The target is the DUF3558 domain-containing protein from Goodfellowiella coeruleoviolacea.

Target sequence: MVTFPPAGTTLDRYYKNKAQYPAFEESEVANYPAANFDITDAKHGQCSTIVGVAKDAVFIVQASAGSDDPQYSTPCTLSAKAAEIVVNNLKGDR

Starting minibinder, 63 residues: MADARIRIRYIKLYPGSWPLEAELDDGGRRITIFAAVTDDDDDDEEDARRRAARIFRRVLREL

Structure prediction before any mutation:
Amino acid sequence: MVTFPPAGTTLDRYYKNKAQYPAFEESEVANYPAANFDITDAKHGQCSTIVGVAKDAVFIVQASAGSDDPQYSTPCTLSAKAAEIVVNNLKGDR
Amino acid sequence: MADARIRIRYIKLYPGSWPLEAELDDGGRRITIFAAVTDDDDDDEEDARRRAARIFRRVLREL
């Protein structure tokens, strides 16, 4: 189950609370600051990527790979790639 | 159509935000995207659904 963050959530809040996530990695998506995180400790081929597209604007992509998927052991690569595609579409669709 | 590759669910969680929940099922992976559409010129759910479908088609094509 995926929890959507409350209104007013920022990327900085995730950085400040990184100790609450079994898996947390600061990253960058399409030159925007980002982070990969997973509350299930990546045990189920799942990872989420949050991208800070503006000071007070974020979006989150959650990816789940099935056990037959080569990226089951690297789910954050999948979530980050999907996030990159989303960001590029936001830039192009303005 | 029994095409389960793209499923879009539209969930409004907070005033001034349009969380977009869409599911892509690619035969072994599931991608769920939660994007807040905070700059909504109107609250037309059909337009939000159309924007989501466009983004998901691009994700499927490029992923």
């Amino acid at each position: 189950m995926v929890t959507f963050p409350p209104a007013g959530t920022t990327l900085d809040r995730y950085y400040k609370n990184k100790a609450q996530y079994p898996a947390f990695e600061e990253s960058e998506v399409a030159n925007y600051p980002a982070a990969n995180f997973d509350i299930t400790d990546a045990k189920h081929g799942q990872c989420s990527t949050i991208v800070g597209v503006a000071k007070d604007a974020v979006f989150i992509v959650q990816a789940s790979a099935g056990s037959d998927d080569p990226q089951y052991s690297t789910p954050c690569t999948l979530s980050a790639k999907a996030a990159e595609i989303v960001v590029n579409n936001l830039k192009g669709d303005r | 159509m029994a095409d389960a590759r793209i499923r879009i669910r539209y969930i409004k969680l907070y005033p001034g935000s349009w969380p977009l929940e869409a599911e892509l099922d690619d035969g072994g992976r599931r991608i769920t995207i939660f994007a807040a559409v905070t700059d909504d010129d109107d609250d037309d759910e059909e337009d939000a659904r159309r924007r989501a479908a466009r983004i998901f088609r691009r994700v499927l094509r490029e992923l």

Every structure and every change in binding described here is a computed prediction, not a measurement.

If you tried R30→S + T32→W + L63→Y in the binder, what outcome for binding would you anticipate? A decline is predicted. Binder positions 30 and 32 lie in the third strand, and 63 ends the chain. Neither this variant nor the starting design can be placed reliably on the target, so contacts cannot explain the difference. The starting design remains the running best.

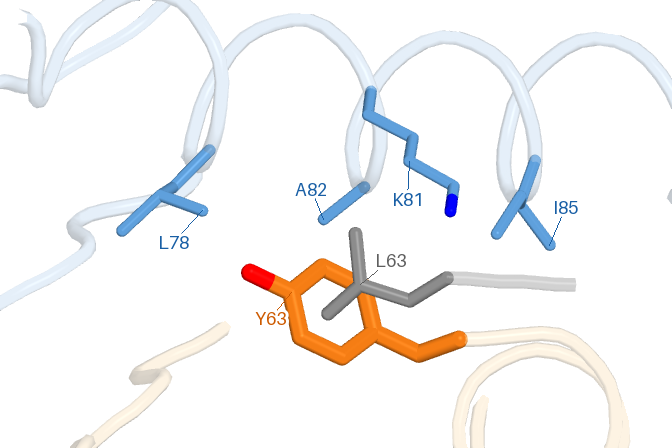
L63→Y is shown with the old side chain in gray, the new one in orange, and target residues L78, K81, A82 and I85 in blue. Each close-up shows one of several predicted models, with close polar atoms joined by dashes; only those that persist from model to model count as bonds in the text.

Is complex formation with the target favoured or disfavoured by A35→M + A36→P? Favoured, according to the prediction. The binder now takes a defined position, with M35 in its third strand grazing target F59 and L90, and P36 brushing target V58. Methionine may reach nonpolar surface that alanine cannot, and proline may restrain the backbone, but their effects are not separated. Both replacements enter the running best.

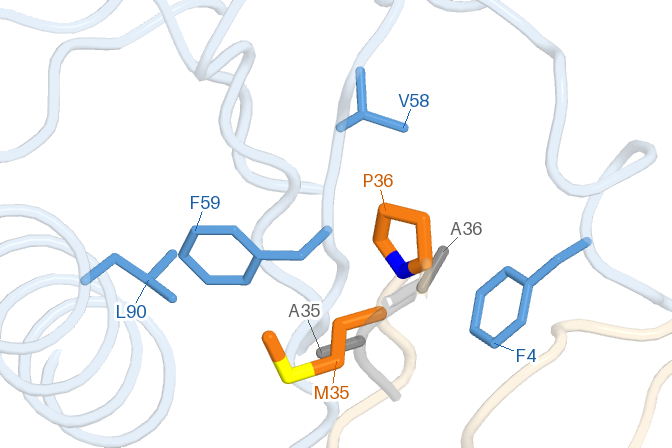
A35→M + A36→P appear beside target F4, V58, F59 and L90.

How would you rate G16→P + R29→A + M35→S for binding? Very harmful, the prediction says, and the binder no longer has a clear placement. In the running best, R29 in the third strand lies against target D69 and L78 and hydrogen-bonds to target Q71. Alanine lacks both its reach and its polar tip. Serine likewise removes most of binder M35's nonpolar bulk, while loop residue G16 has no lasting target contact to lose. Either shortening could contribute.

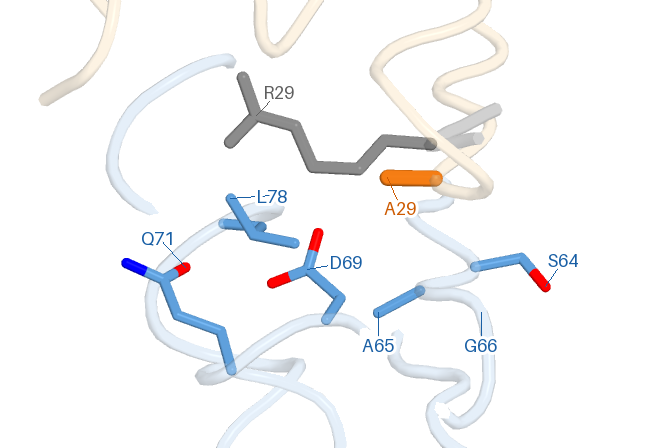
R29→A is shown with target D69, Q71 and L78.

What would you expect F34→V + V59→I + L63→I to do to binding? The computed result is a decline. In the third strand, V34 keeps the backbone hydrogen bond to target I60 and still meets target F4, but loses phenylalanine's packing against I60. Binder I63 retains target L78 while giving up K81 and A82. In the second helix, I59 touches target A82 and I85 just as valine does.

Elsewhere, binder E62 gains a salt bridge to target K81, but binder I31, I55 and R58 lose their packing with target L78, V86 and N89, respectively. The thinner packing plausibly outweighs the new charge pair.

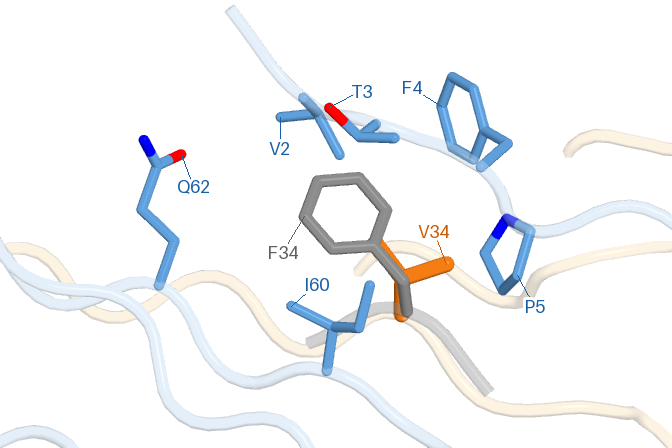
F34→V is drawn with target V2, T3, F4, P5, I60 and Q62.

Does G28→E + R29→G + R54→N favour or disfavour the complex? It is strongly disfavoured in the prediction, with no dependable bound arrangement. Beforehand, binder G28 makes a backbone hydrogen bond with target G66, and R54 in the second helix only skims target D93. Glycine at 29 removes the arginine side chain and may loosen the strand, while glutamate at 28 could be repelled by target D69.

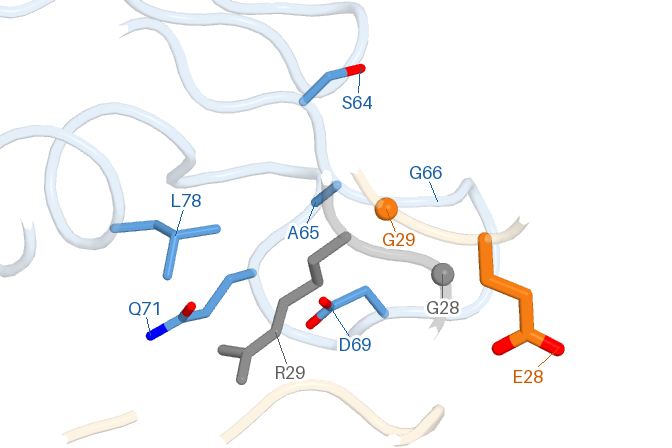
G28→E + R29→G appear near target G66, D69, Q71 and L78.

How does A2→P + G28→S rate as a change to binding? Neutral, most likely, as the two designs are predicted to be about equal. Binder loop position 2 has no persistent target contact with either residue. S28 preserves the backbone hydrogen bond to target G66 and adds a hydrogen bond to target D69. Such a bond may gain little if it merely replaces bonds to water. The running best is unchanged.

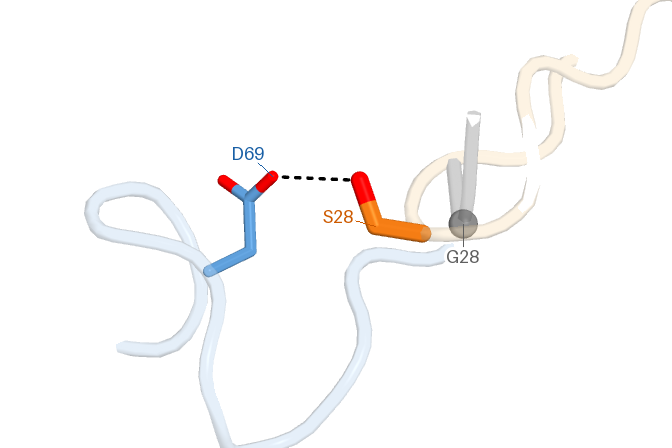
G28→S is shown next to target D69.

If you made R29→Y + R30→G, what would you anticipate for binding? A large predicted decline, with the binder's position left uncertain. Tyrosine is bulky but lacks the positive charge that suits arginine to the neighbourhood of target D69. Binder R30 pairs with target S64 through its backbone. Glycine could in principle do the same, but its flexibility may make the strand harder to hold in place.

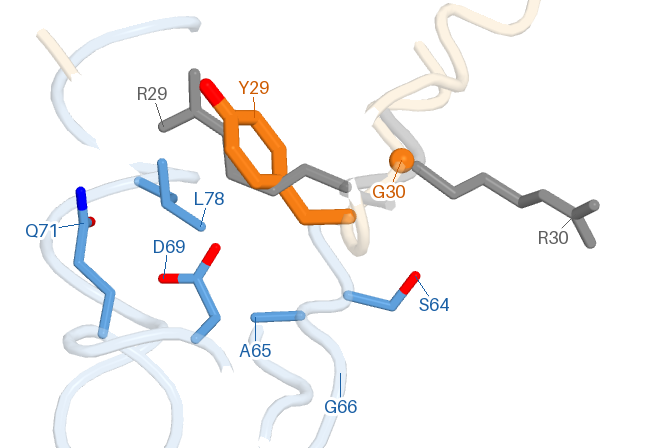
R29→Y + R30→G are drawn with target S64, D69, Q71 and L78.

Is association favoured or disfavoured by A4→V + T32→I + F34→T? Disfavoured, as modelled, and no reliable complex emerges. In the running best, binder T32 and F34 form backbone hydrogen bonds with target Q62 and I60, while loop residue A4 has no regular partner. Isoleucine and threonine both suit strands, so a likelier cost is the missing ring at 34, which otherwise rests against target F4 and I60.

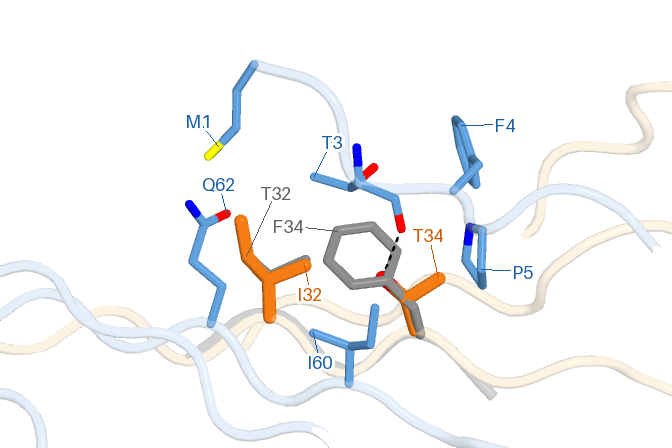
T32→I + F34→T appear with target F4, P5, I60 and Q62.

What rating would you give W18→H + F34→M + L63→R? Harmful to predicted binding, with no settled placement. W18, in the binder's second strand, makes no sustained target contact, although it could matter to the fold. Methionine keeps position 34 nonpolar but lacks a flat, rigid ring. Arginine at 63 introduces a positive charge where leucine nestles against target L78, K81 and A82, probably a poor match.

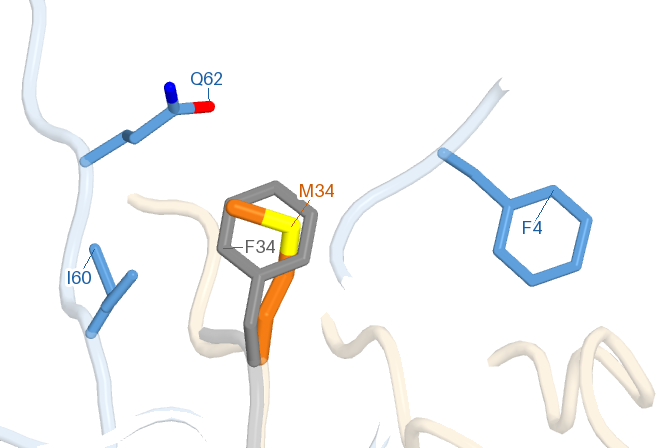
F34→M is shown beside target F4, I60 and Q62.

What outcome would you foresee for W18→V + R30→E + R58→H? Binding is expected to decline, and the bound geometry becomes unclear. R58, in the binder's second helix, both leans on and hydrogen-bonds to target N89, which the shorter histidine may not reach. Binder R30 bonds through its backbone and W18 has no steady target partner, so the contacts say little about those replacements.

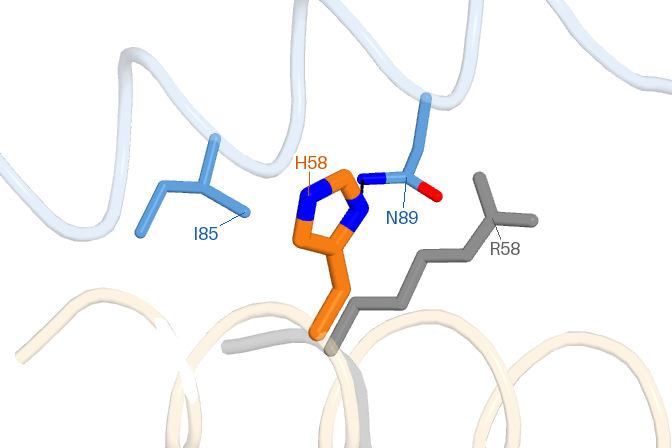
R58→H is drawn near target I85 and N89.

Would S17→M + R29→S + E62→M favour or disfavour complex formation? The prediction disfavours it and gives no trustworthy placement. Before the change, S17 in the second strand just brushes target A7, and E62 in the second helix rests on target I85. Serine at binder position 29 is probably too short to span target D69, Q71 and L78, though the two methionines may share the blame.

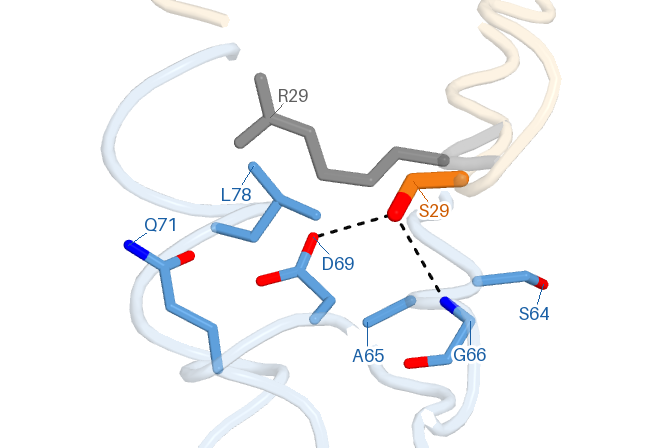
R29→S appears with target D69, Q71 and L78.

How would you judge G16→H + R29→N + F34→T? Most likely harmful, since predicted binding falls and the binder loses its defined position. Binder G16 has no consistent contact to give up. Asparagine at 29 can hydrogen-bond but has neither arginine's length nor its charge, and threonine at 34 offers much less surface to target F4 and I60. The strand's hold may therefore weaken at both ends.

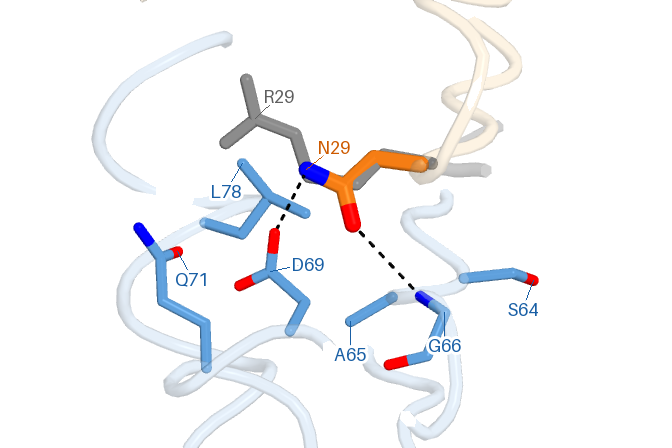
R29→N is shown near target D69, Q71 and L78.

If you tried P19→Y + E23→D + T32→V, how would binding respond? An improvement is predicted. Binder positions 19 and 23, in the second strand, show no stable target contact before or after, and V32 keeps threonine's backbone hydrogen bond to target Q62. The contacts do not explain the gain, although better support for the binder's own sheet is one possibility. All three replacements join the running best.

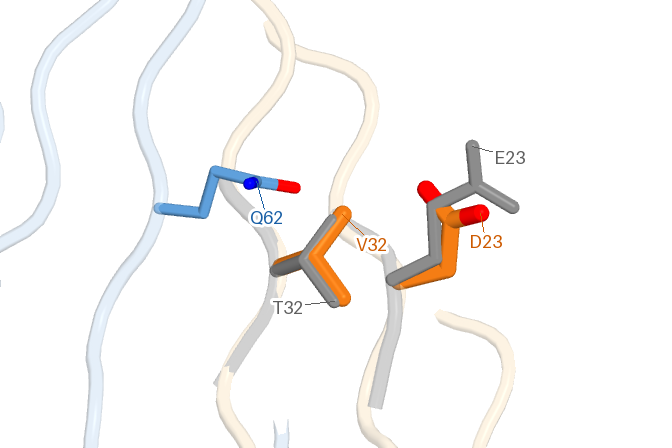
E23→D + T32→V are drawn with target Q62.

Is the complex favoured or disfavoured by L13→M + V32→R + L63→F? Disfavoured, by the prediction. M13 in the first strand still touches target F4, and R32 retains the backbone bond to target Q62. Binder F63 keeps target L78 and A82 but loses K81. Binder I31 also parts from target L78, while binder F34 gains target V2. A rigid ring at 63 may fit the target helix less well than leucine, though that replacement is not isolated.

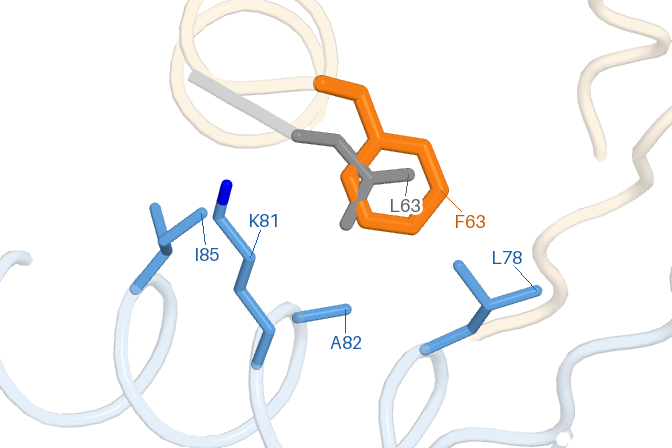
L63→F appears beside target L78, K81, A82 and I85.

How would you rate M1→N + G28→S + A52→L? Highly beneficial, with a large predicted gain. Neither binder position 1 nor position 52 in the second helix holds a target contact, before or after. S28 keeps the backbone bond to target G66, and Y14 in the binder's first strand newly packs against target F4.

G28→S made essentially no difference earlier alongside A2→P, so it cannot simply take the credit. Leucine at 52 might firm up the binder's core, but the contacts leave the size of the gain unexplained. This variant becomes the running best.

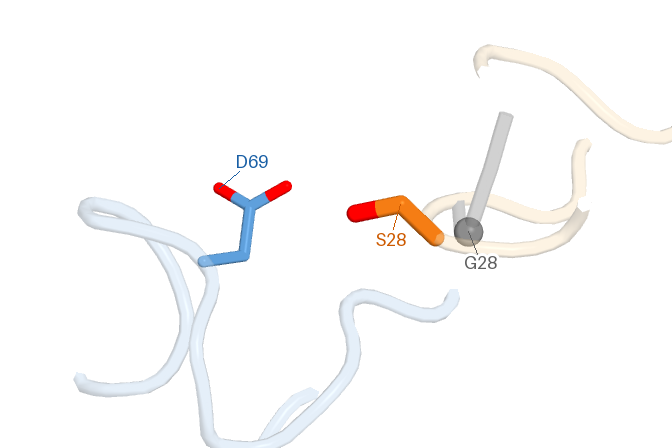
G28→S is drawn with target D69.

What would you anticipate from Y19→Q + F34→T + V59→H? A steep decline in predicted binding. In the running best, binder Y19 now lies against target V2 and F4, and glutamine loses these contacts. Binder F34 covers target V2, T3, F4, P5 and I60, whereas threonine keeps only F4 and the backbone bond to I60. Binder V59 meets target A82, I85 and V86, but the more polar histidine retains only I85.

Binder S28 gains a hydrogen bond to target D69 and binder F56 reaches target V86, while binder R58 stops packing against target N89. The additions apparently cannot make up for so much lost nonpolar contact, and the variant is dropped.

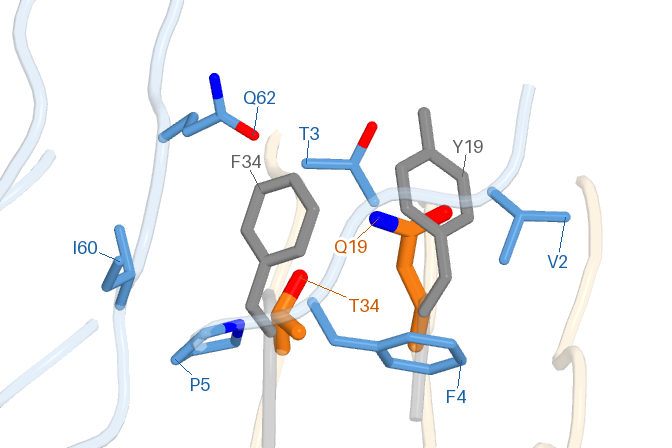
Y19→Q + F34→T appear with target V2, T3, F4, P5 and I60.

The best design overall carries M1→N + P19→Y + E23→D + G28→S + T32→V + A35→M + A36→P + A52→L. It is predicted to bind far better than the start, with a confidently modelled interface.

Final sequence: NADARIRIRYIKLYPGSWYLEADLDDGSRRIVIFMPVTDDDDDDEEDARRRLARIFRRVLREL

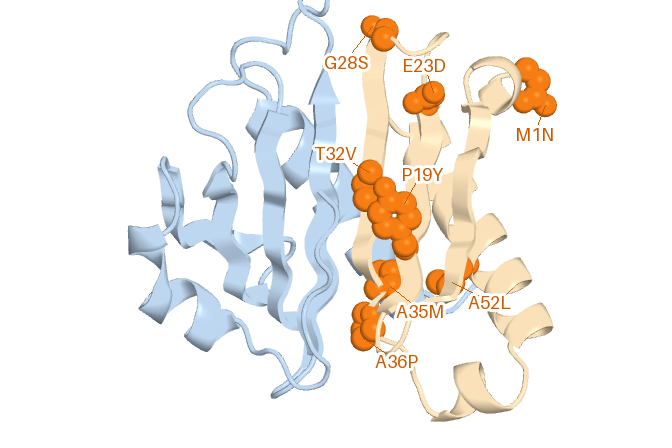
The whole final complex shows the target in pale blue and the binder in pale orange, with side chains that differ from the start as orange spheres.

The predictions favour a binder strand whose positions 28, 30, 32 and 34 pair backbone to backbone with target G66, S64, Q62 and I60. At one end, they favour a long, positive R29, which packs against target L78 and forms a salt bridge with target D69. At the other, they favour aromatic F34, joined by binder Y14 and Y19 around target F4. Nonpolar I31, I33 and M35 extend the packing along the strand, with methionine reaching target F59, V86 and L90.

Against the target helix, the preference is for aliphatic side chains: binder V59 on target A82, I85 and V86, and binder L63 on target L78, K81, A82 and I85. Binder R51, R54 and R58 add polar links to target D93 or the backbone of target R94.

The predictions argue against replacing binder R29, removing the ring at 34, putting polar residues at 35 or 59, or changing leucine's shape at 63. Because the replacements come in groups, these are trends and not isolated effects. Positions without direct target contacts also deserve attention, since they change in variants with clear predicted gains.